The target was odorant-binding protein 50d from the melanogaster group.

Target sequence: MSDLSTLLLLLIMPPFLAADPDCSQRPDITSLKNCCRLPYLNLTSYNSQCGQYLVNGAHITPCSFECIFTAAKVLNGTSLITENVEKMLLPMLDSQEFVQVYVDGFNYCSGQEQAMVKSLKRRRMPTVGKCSSMAVMYGLCSHRYVYRNCPDSIWSKTAGCNDAREFSIHCEDKLTG

Starting minibinder, the first reference: LEELIEQNEKDMEEIFDEMAKNARKDPDDEDLLSLEEIEYLRNEFKKQIEKFAKNPQDLIFLFLYFIYKLVYKDPQ

Co-folded model of the target and the binder:
Amino acid sequence: MSDLSTLLLLLIMPPFLAADPDCSQRPDITSLKNCCRLPYLNLTSYNSQCGQYLVNGAHITPCSFECIFTAAKVLNGTSLITENVEKMLLPMLDSQEFVQVYVDGFNYCSGQEQAMVKSLKRRRMPTVGKCSSMAVMYGLCSHRYVYRNCPDSIWSKTAGCNDAREFSIHCEDKLTG
Amino acid sequence: LEELIEQNEKDMEEIFDEMAKNARKDPDDEDLLSLEEIEYLRNEFKKQIEKFAKNPQDLIFLFLYFIYKLVYKDPQ
């Protein structure tokens, strides 16, 4: 053992980089459910402004998303107004830790605006009613960010959940741009 | 909860119907989901909402999951 530096470099080579998940085999939806055990989003503060799109304070559609994001002043056309996102989220979530993870997600997603517009156009995603799909796309993007960055204290450490998160990290980045 | 399920089914059926209409009009457009893919996702949505929709959080999860599948095509 004449060179400890070379031996240490060999010891830090990670054995878990041997294989990425198979991107052609998406995990079953049951493997995704409840992996990040976030608290329920409380939408009741928007009942007076958006109640026609909410049923008992809970309904997520293009129209309910657009109404809420517009009322909170976080959406202007296709652009996210990131300065107002924290204020929107505070009545929805009980914990600043969860608010901060979502804020980080929306900040990331604001950089994805053009990719989202392209994807909606490519698929010819319909507008339900006269409601834009952009708010839903920001909601989807931020939810996926939070899923990937879920606090360890609320992550379900099952093989199914860990595998699904690895799929999301390695395969969905290649799929979504 | 049954009212929430019914409304989510209605909204998703509108989306599936419009996408199927576009796929019938332009069957050679490789950027569109095929009729077969759309009908598969429609049937999967119906199965999953009956199976997993026990609370409003399940409905949010299912809605976003299927929106993702409609917008971002898997390989193969």
């Amino acid at each position: 053992m004449s060179d400890l530096s070379t031996l240490l470099l060999l010891l830090i080579m990670p054995p878990f980089l041997a294989a990425d998940p198979d991107c052609s085999q998406r995990p079953d939806i049951t493997s995704l459910k409840n992996c990040c055990r976030l608290p329920y989003l409380n939408l009741t503060s928007y009942n007076s402004q958006c109640g026609q799109y909410l049923v008992n304070g809970a309904h997520i559609t293009p129209c309910s998303f657009e109404c809420i994001f517009t009322a909170a002043k976080v959406l202007n056309g296709t652009s996210l107004i990131t300065e107002n996102v924290e204020k929107m989220l505070l009545p929805m979530l009980d914990s600043q830790e969860f608010v901060q993870v979502y804020v980080d997600g929306f900040n990331y997603c604001s950089g994805q605006e053009q990719a989202m517009v392209k994807s909606l156009k490519r698929r010819r995603m319909p507008t339900v009613g006269k409601c834009s799909s952009m708010a839903v796309m920001y909601g989807l993007c931020s939810h996926r960010y939070v899923y990937r960055n879920c606090p360890d204290s609320i992550w379900s450490k099952t093989a199914g959940c860990n595998d699904a998160r690895e799929f999301s990290i390695h395969c969905e980045d290649k799929l979504t741009g | 909860l049954e009212e929430l399920i019914e409304q989510n089914e209605k909204d998703m059926e509108e989306i599936f119907d419009e996408m199927a209409k576009n796929a019938r009009k332009d069957p050679d457009d490789e950027d569109l989901l095929s009729l077969e893919e759309i009908e598969y996702l429609r049937n999967e949505f119906k199965k999953q909402i009956e199976k997993f929709a026990k609370n409003p959080q399940d409905l949010i999860f299912l809605f976003l999951y299927f929106i993702y599948k409609l917008v971002y095509k898997d390989p193969q």

All structures and binding outcomes here were computed, and none was measured.

The first variant combined E14R and I67E, and predicted binding was sharply reduced. The binder's Ile67 had rested against target Val136, whereas the glutamate lay against target Met125. A carboxylate is costly to bury among nonpolar side chains, so this was the likelier cause. Binder position 14 lost only a faint contact, but the substitutions were not tested separately.

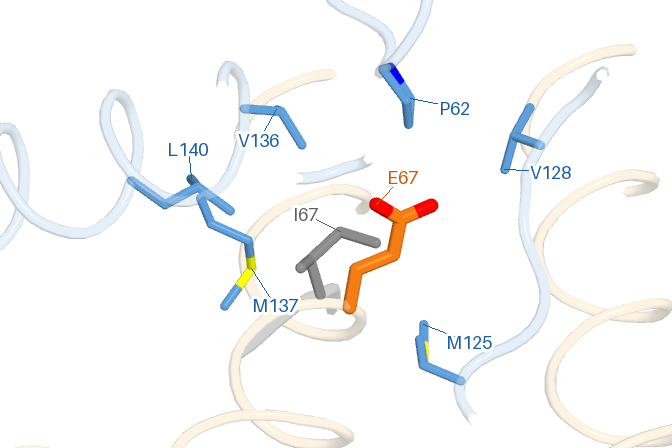
I67E, with the old side chain in gray, the new one in orange and target residues, including Met125 and Val136, in blue. These views use one predicted model apiece and draw its polar contacts as dashes; only those that persist from model to model count as bonds in the text.

With D26W, D31R, F52G and V71W, computed binding went down steeply, and no reliable placement on the target emerged. In the reference, binder Asp26 paired with target Arg124, Asp31 lay by target Arg122 and Arg123, and Val71 sat among target Ser119, Met125 and Met137. Unfavorable charge, crowding by tryptophan or removal of the binder's Phe52 ring could each have contributed.

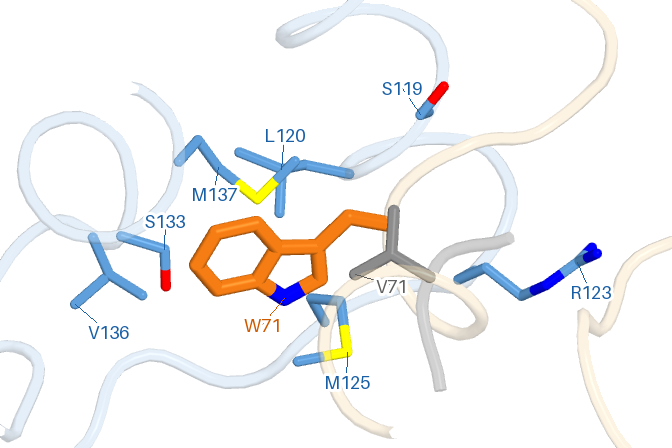
V71W, with the variant laid onto the earlier design's pose, near target Ser119, Met125 and Met137.

The predicted effect of D29G, D31N, K51L and F52A was negative. Glycine removed the salt bridge from binder Asp29 to target Arg124, and Ala52 no longer reached target Thr30. Binder Asn31 kept the aspartate's contacts but lacked its charge, while Leu51 made no lasting contact. Less negative charge beside the target's arginines was one plausible explanation.

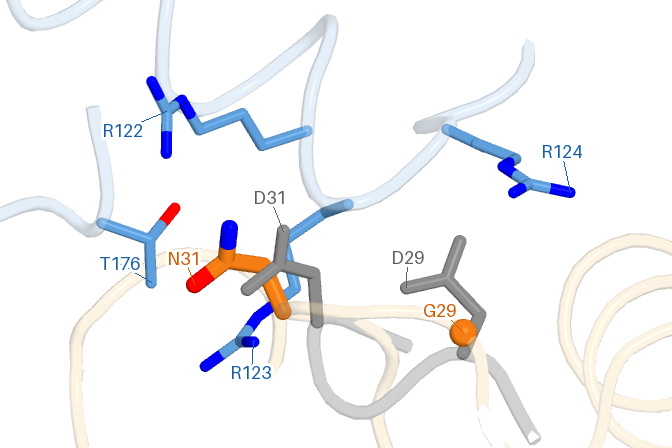
D31N and D29G beside target Arg122, Arg123 and Arg124.

Predicted binding was reduced by I60K with F63I. The binder's Phe63, in its third helix, had spread across target Ile60, Thr61, Pro62 and Val136; isoleucine only grazed target Ile60. Binder Lys60 still touched that same residue but brought a charge to a nonpolar patch. Both changes probably suited this surface poorly.

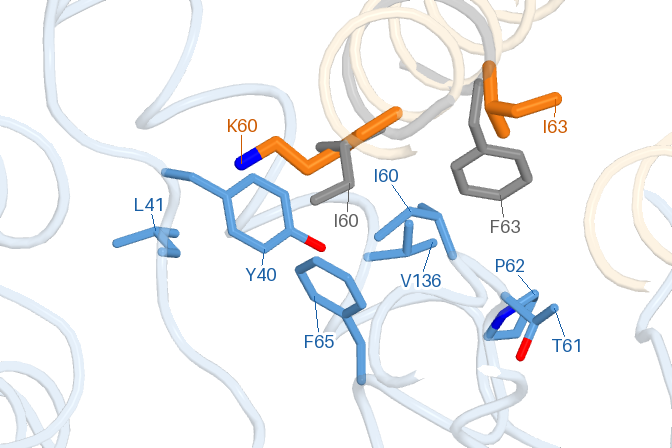
F63I and I60K near target Ile60, Thr61, Pro62 and Val136.

L33G and L70F together sent computed binding far down. Binder Leu33 had leaned on target Arg123, and the backbone of binder Leu70 had hydrogen-bonded to it. Neither replacement held a stable contact. Glycine may have loosened the binder's loop, or the larger ring may have shifted the end of its third helix.

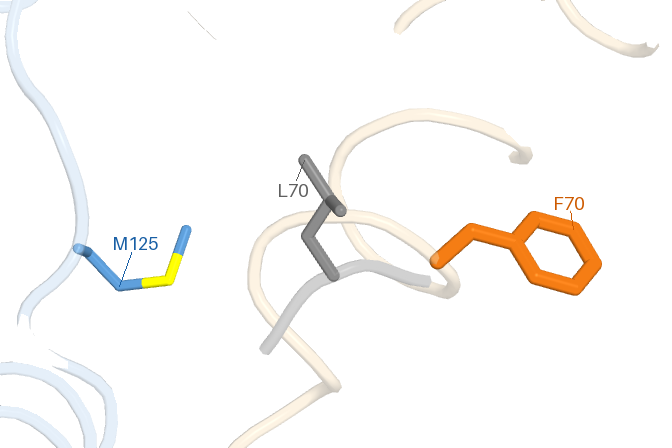
L70F with target Met125.

The variant carrying Q48V and F66L had a strongly negative predicted effect. Binder Val48 lost the glutamine's contact with target Ile29, as did binder Phe61, although some new contacts formed along the third helix. Binder position 66 had no consistent target contact before or after. The interface changes hardly explained so large a drop, and disturbed packing within the binder was a possibility.

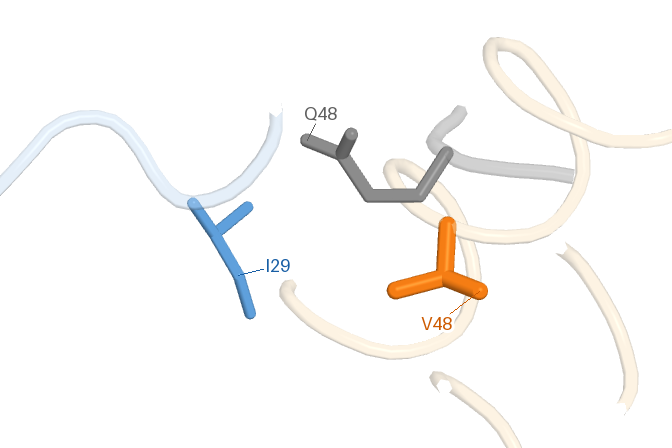
Q48V with target Ile29.

Computed binding went down with F52H and V71A. Binder His52, in the second helix, touched target Ile29 and hydrogen-bonded to target Thr30. Binder Ala71 kept target Met137 but lost Met125, and its backbone hydrogen bond moved from target Arg123 to Ser119. Alanine may have left too much of the valine's space empty, though the histidine could not be cleared of a role.

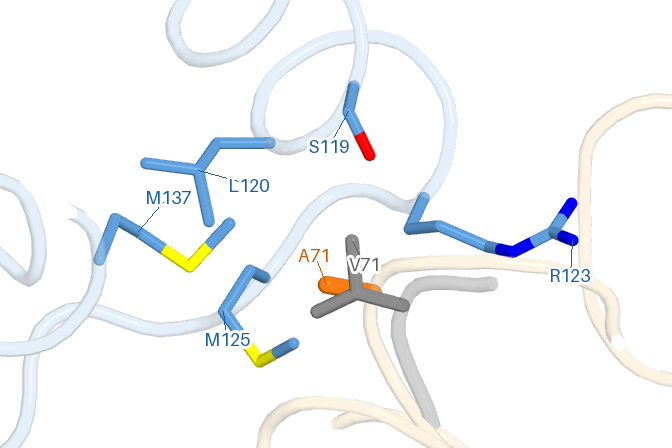
V71A among target Ser119, Arg123, Met125 and Met137.

For Q7K, L33Q, Y72S and K73P, predicted binding was reduced. Binder Lys7 and Gln33 retained their respective contacts with target His59 and Arg123. The tail changed more: binder Ser72 gave up the tyrosine's packing against target Ser119, Met137 and Thr176 for a backbone hydrogen bond to Arg123, and binder Pro73 moved from that arginine to target Asp173. The missing aromatic surface may have mattered.

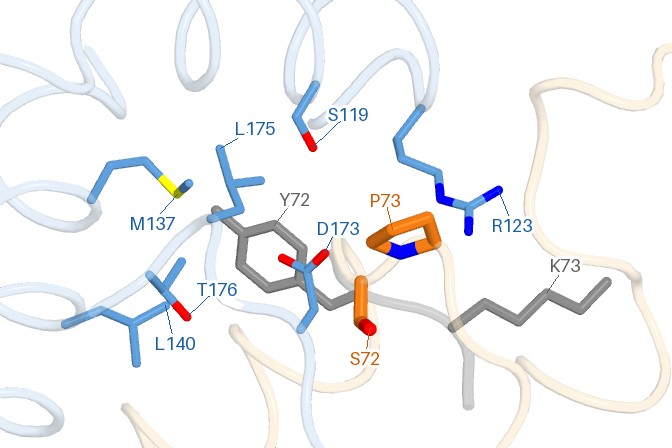
Y72S and K73P near target Ser119, Arg123, Met137, Asp173 and Thr176.

D11S with L62G gave a negative predicted effect. Binder Ser11 preserved the aspartate's hydrogen bond to target His59, although binder Leu4 and Asn8 lost interactions with that histidine. Binder Leu62 had only brushed target Ile29. Since glycine favors helices poorly, the cost may have come from destabilizing the third helix.

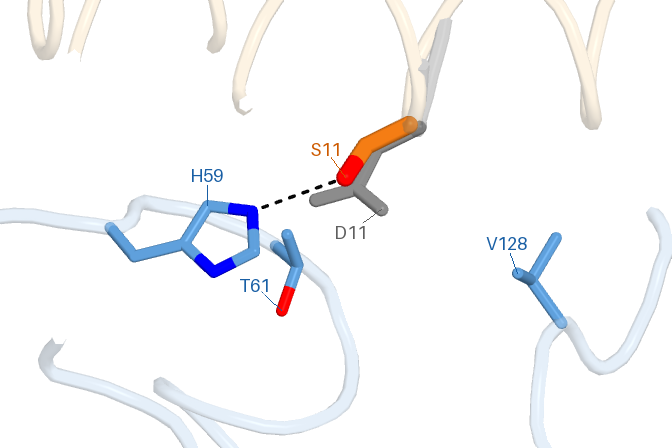
D11S near target His59, Thr61 and Val128.

The substitutions D11T, L33A, K51T and Y72L lowered computed binding. Binder Thr11 exchanged the hydrogen bond to target His59 for contact with Thr61, Ala33 scarcely reached target Arg123, and Thr51 lost a marginal contact. Binder Leu72 lay against target Leu175, away from the tyrosine's partners. As with serine, this hinted that the ring was useful, without isolating it.

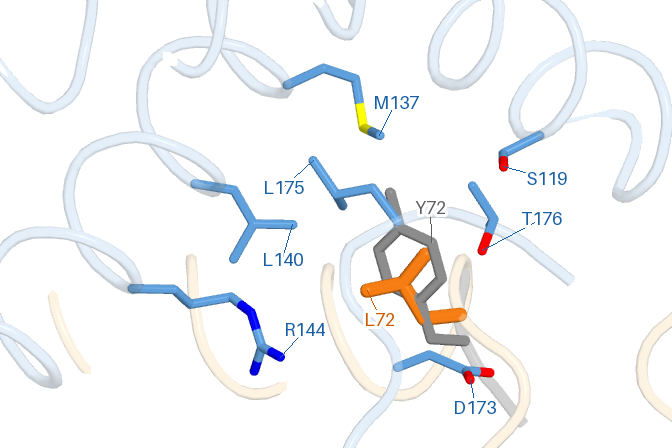
Y72L near target Ser119, Met137, Leu175 and Thr176.

Predicted binding was greatly reduced with N22Y and V71N. Binder Tyr22 settled against target Arg124, and the salt bridge from binder Asp26 to that arginine disappeared. Binder Asn71 retained only target Met137. A polar amide probably matched the methionine-lined site poorly; together with the alanine and tryptophan variants, this suggested a preference for a compact hydrophobic side chain about the size of valine.

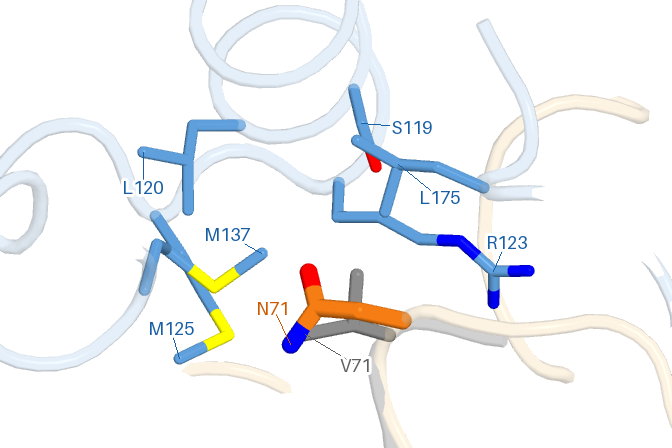
V71N near target Ser119, Arg123, Met125 and Met137.

With L1M and N22S, computed binding went up, and this variant became the reference. Binder position 1 stayed clear of the target, and Ser22, like the asparagine, only skimmed target Arg124. Binder Asp26 now packed against that arginine as well as pairing with it, while the backbone hydrogen bond from binder Phe52 to target Lys33 was lost. A small residue at 22 may have left the ion pair more room, but the contacts explained little of the gain.

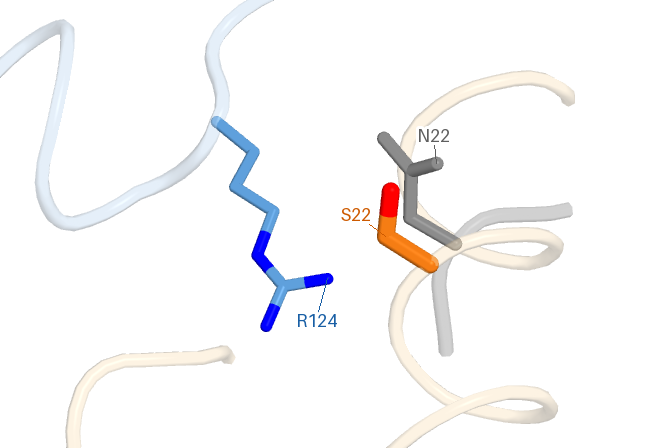
N22S beside target Arg124.

L32A and F63L, made on this new reference, had a large negative predicted effect. Binder Ala32 kept target Arg124 but lost Arg123. Binder Leu63 touched only target Ile60, giving up Thr61, Pro62 and Val136 much as isoleucine had. Both substitutions removed nonpolar surface, and an aliphatic side chain again seemed unable to span the patch covered by the ring.

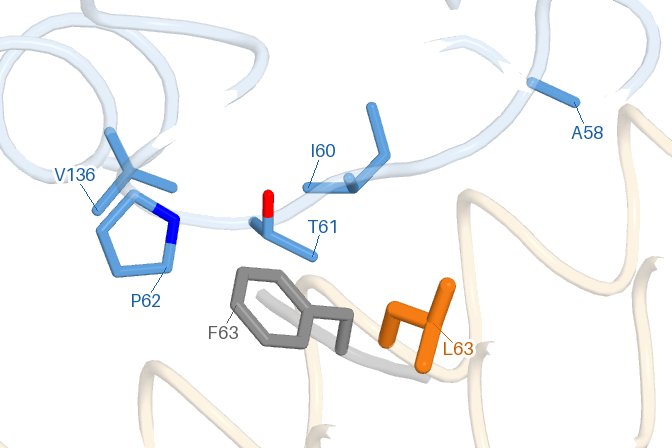
F63L near target Ile60, Thr61, Pro62 and Val136.

Predicted binding was essentially unchanged by F63Y with L64F, so the reference stood. Binder Tyr63 held target Ile60 and Val136, though not Thr61 or Pro62. Binder Phe64 kept the leucine's contacts with target Leu140 and His143 and added Ile60 and Gly139, while neighboring binder residues lost some packing. Aromatic rings appeared to be tolerated at both positions, although opposing effects could have cancelled.

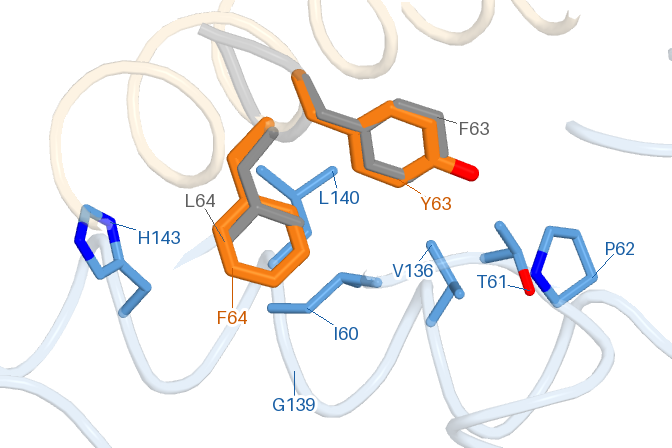
L64F and F63Y near target Ile60, Val136, Gly139, Leu140 and His143.

The combination N8V, E18Q, K51E and I60L improved predicted binding and was carried forward as the reference. Binder Val8 packed against target Ile60, which the asparagine had only grazed, and binder Leu60 reached target Phe65 as well as Ile60. Binder Glu51 formed a salt bridge with target Lys33, replacing a like charge with an opposite one, and Gln18 stayed on target Pro126. Binder Leu4 and Leu59 also closed in on target Ile60, and Gln57 hydrogen-bonded to the backbone of target Leu38. Fuller hydrophobic cover and the new ion pair were both plausible causes, and no single substitution could be credited.

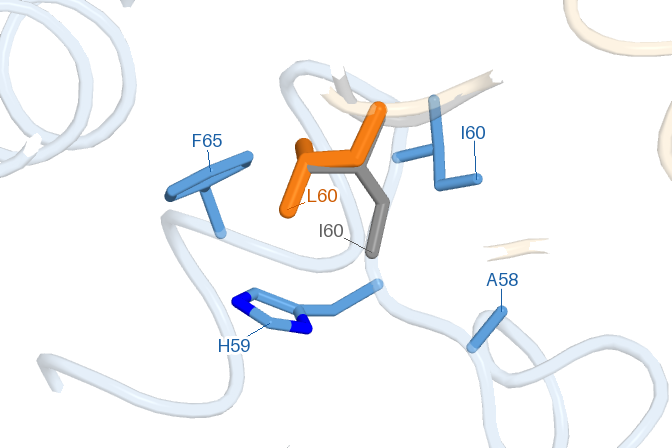
I60L near target Ala58, His59, Ile60 and Phe65.

Computed binding fell heavily with L32F, L62F, Y65F and I67A, and the predicted complex became too uncertain to interpret. In the reference, binder Leu32 lay on target Arg123 and Arg124, Tyr65 on target Ile29, and Ile67 on target Val136. Shrinking position 67 may have opened a cavity, or the added rings at 32 and 62 may have strained the binder's fold.

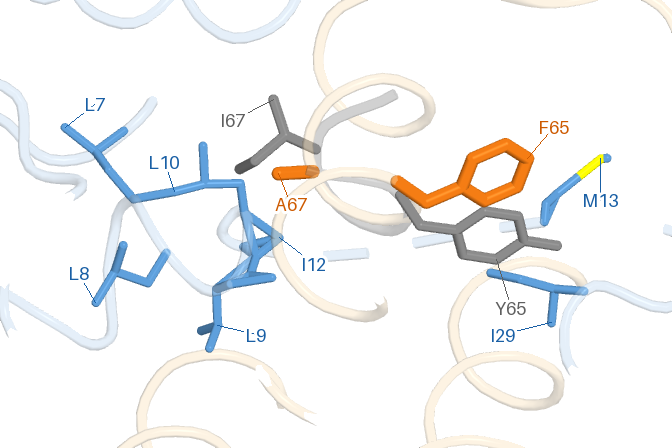
I67A and Y65F, drawn with target Leu7, Leu8, Leu9, Leu10, Ile12, Met13 and Ile29.

Q48L with L64F left predicted binding about the same, and neither was kept. Binder Leu48 preserved the contact with target Ile29 that valine had lost. Binder Phe64 added target Phe65 and Gly139 to the leucine's partners, but the binder's tail lost the salt bridge from Asp74 to target Arg26 and the contact from Pro75 to target Phe167. Once more, a variant with wider contact at position 64 showed no net gain.

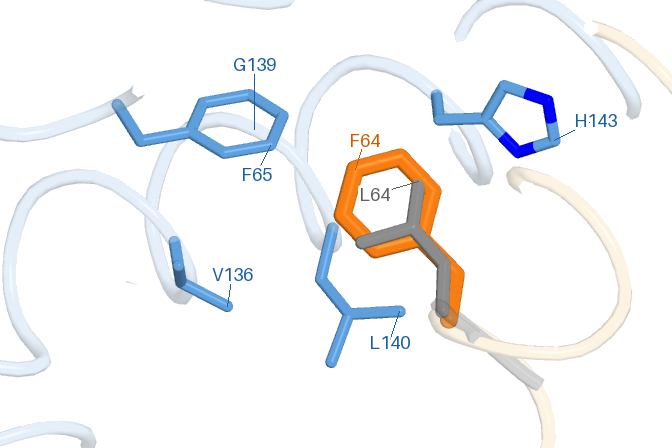
L64F near target Phe65, Gly139, Leu140 and His143.

The best design overall carried L1M, N8V, E18Q, N22S, K51E and I60L. Its predicted binding was improved over the start, and its interface was modelled with confidence.

Final sequence: MEELIEQVEKDMEEIFDQMAKSARKDPDDEDLLSLEEIEYLRNEFKKQIEEFAKNPQDLLFLFLYFIYKLVYKDPQ

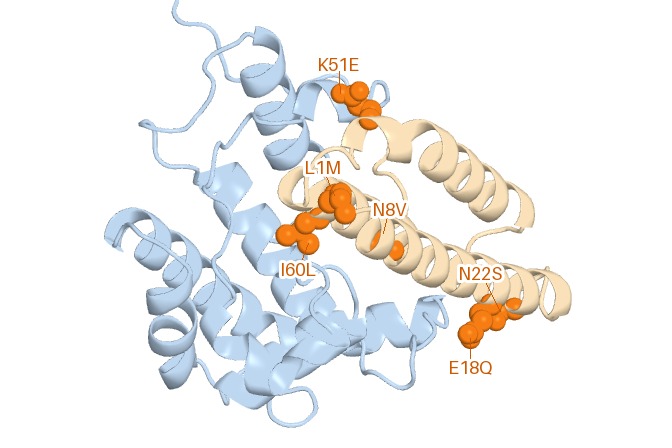
The final complex, with the target in pale blue, the binder in pale orange and side chains that differ from the start as orange spheres.

Because substitutions always came in groups, the preferences at single positions remain inferences. The predictions favored a largely hydrophobic third helix on the binder: leucine at 60 against target Ile60 and Phe65, an aromatic ring at 63 reaching target Val136, leucine or phenylalanine at 64 against target Leu140 and His143, isoleucine at 67 on target Val136, and valine at 71 between target Met125 and Met137. Binder Tyr72 extended this surface, as did Phe61 and Tyr68, which were never varied. Binder Leu4 and Val8 helped enclose target Ile60, while Phe52 and a glutamine or leucine at 48 covered target Ile29.

Around that core, the predictions favored acidic binder residues facing the target's basic ones: Asp26 and Asp29 at target Arg124, Glu51 and Asp58 at target Lys33, and Asp74 at target Arg26. They also favored a small residue at binder position 22 and keeping the loop leucines at 32 and 33. They argued against charge at binder positions 60 and 67, aliphatic residues at 63, a tiny, polar or bulky residue at 71, loss of the ring at 72, and glycine within the binder's helices or its arginine-facing loop.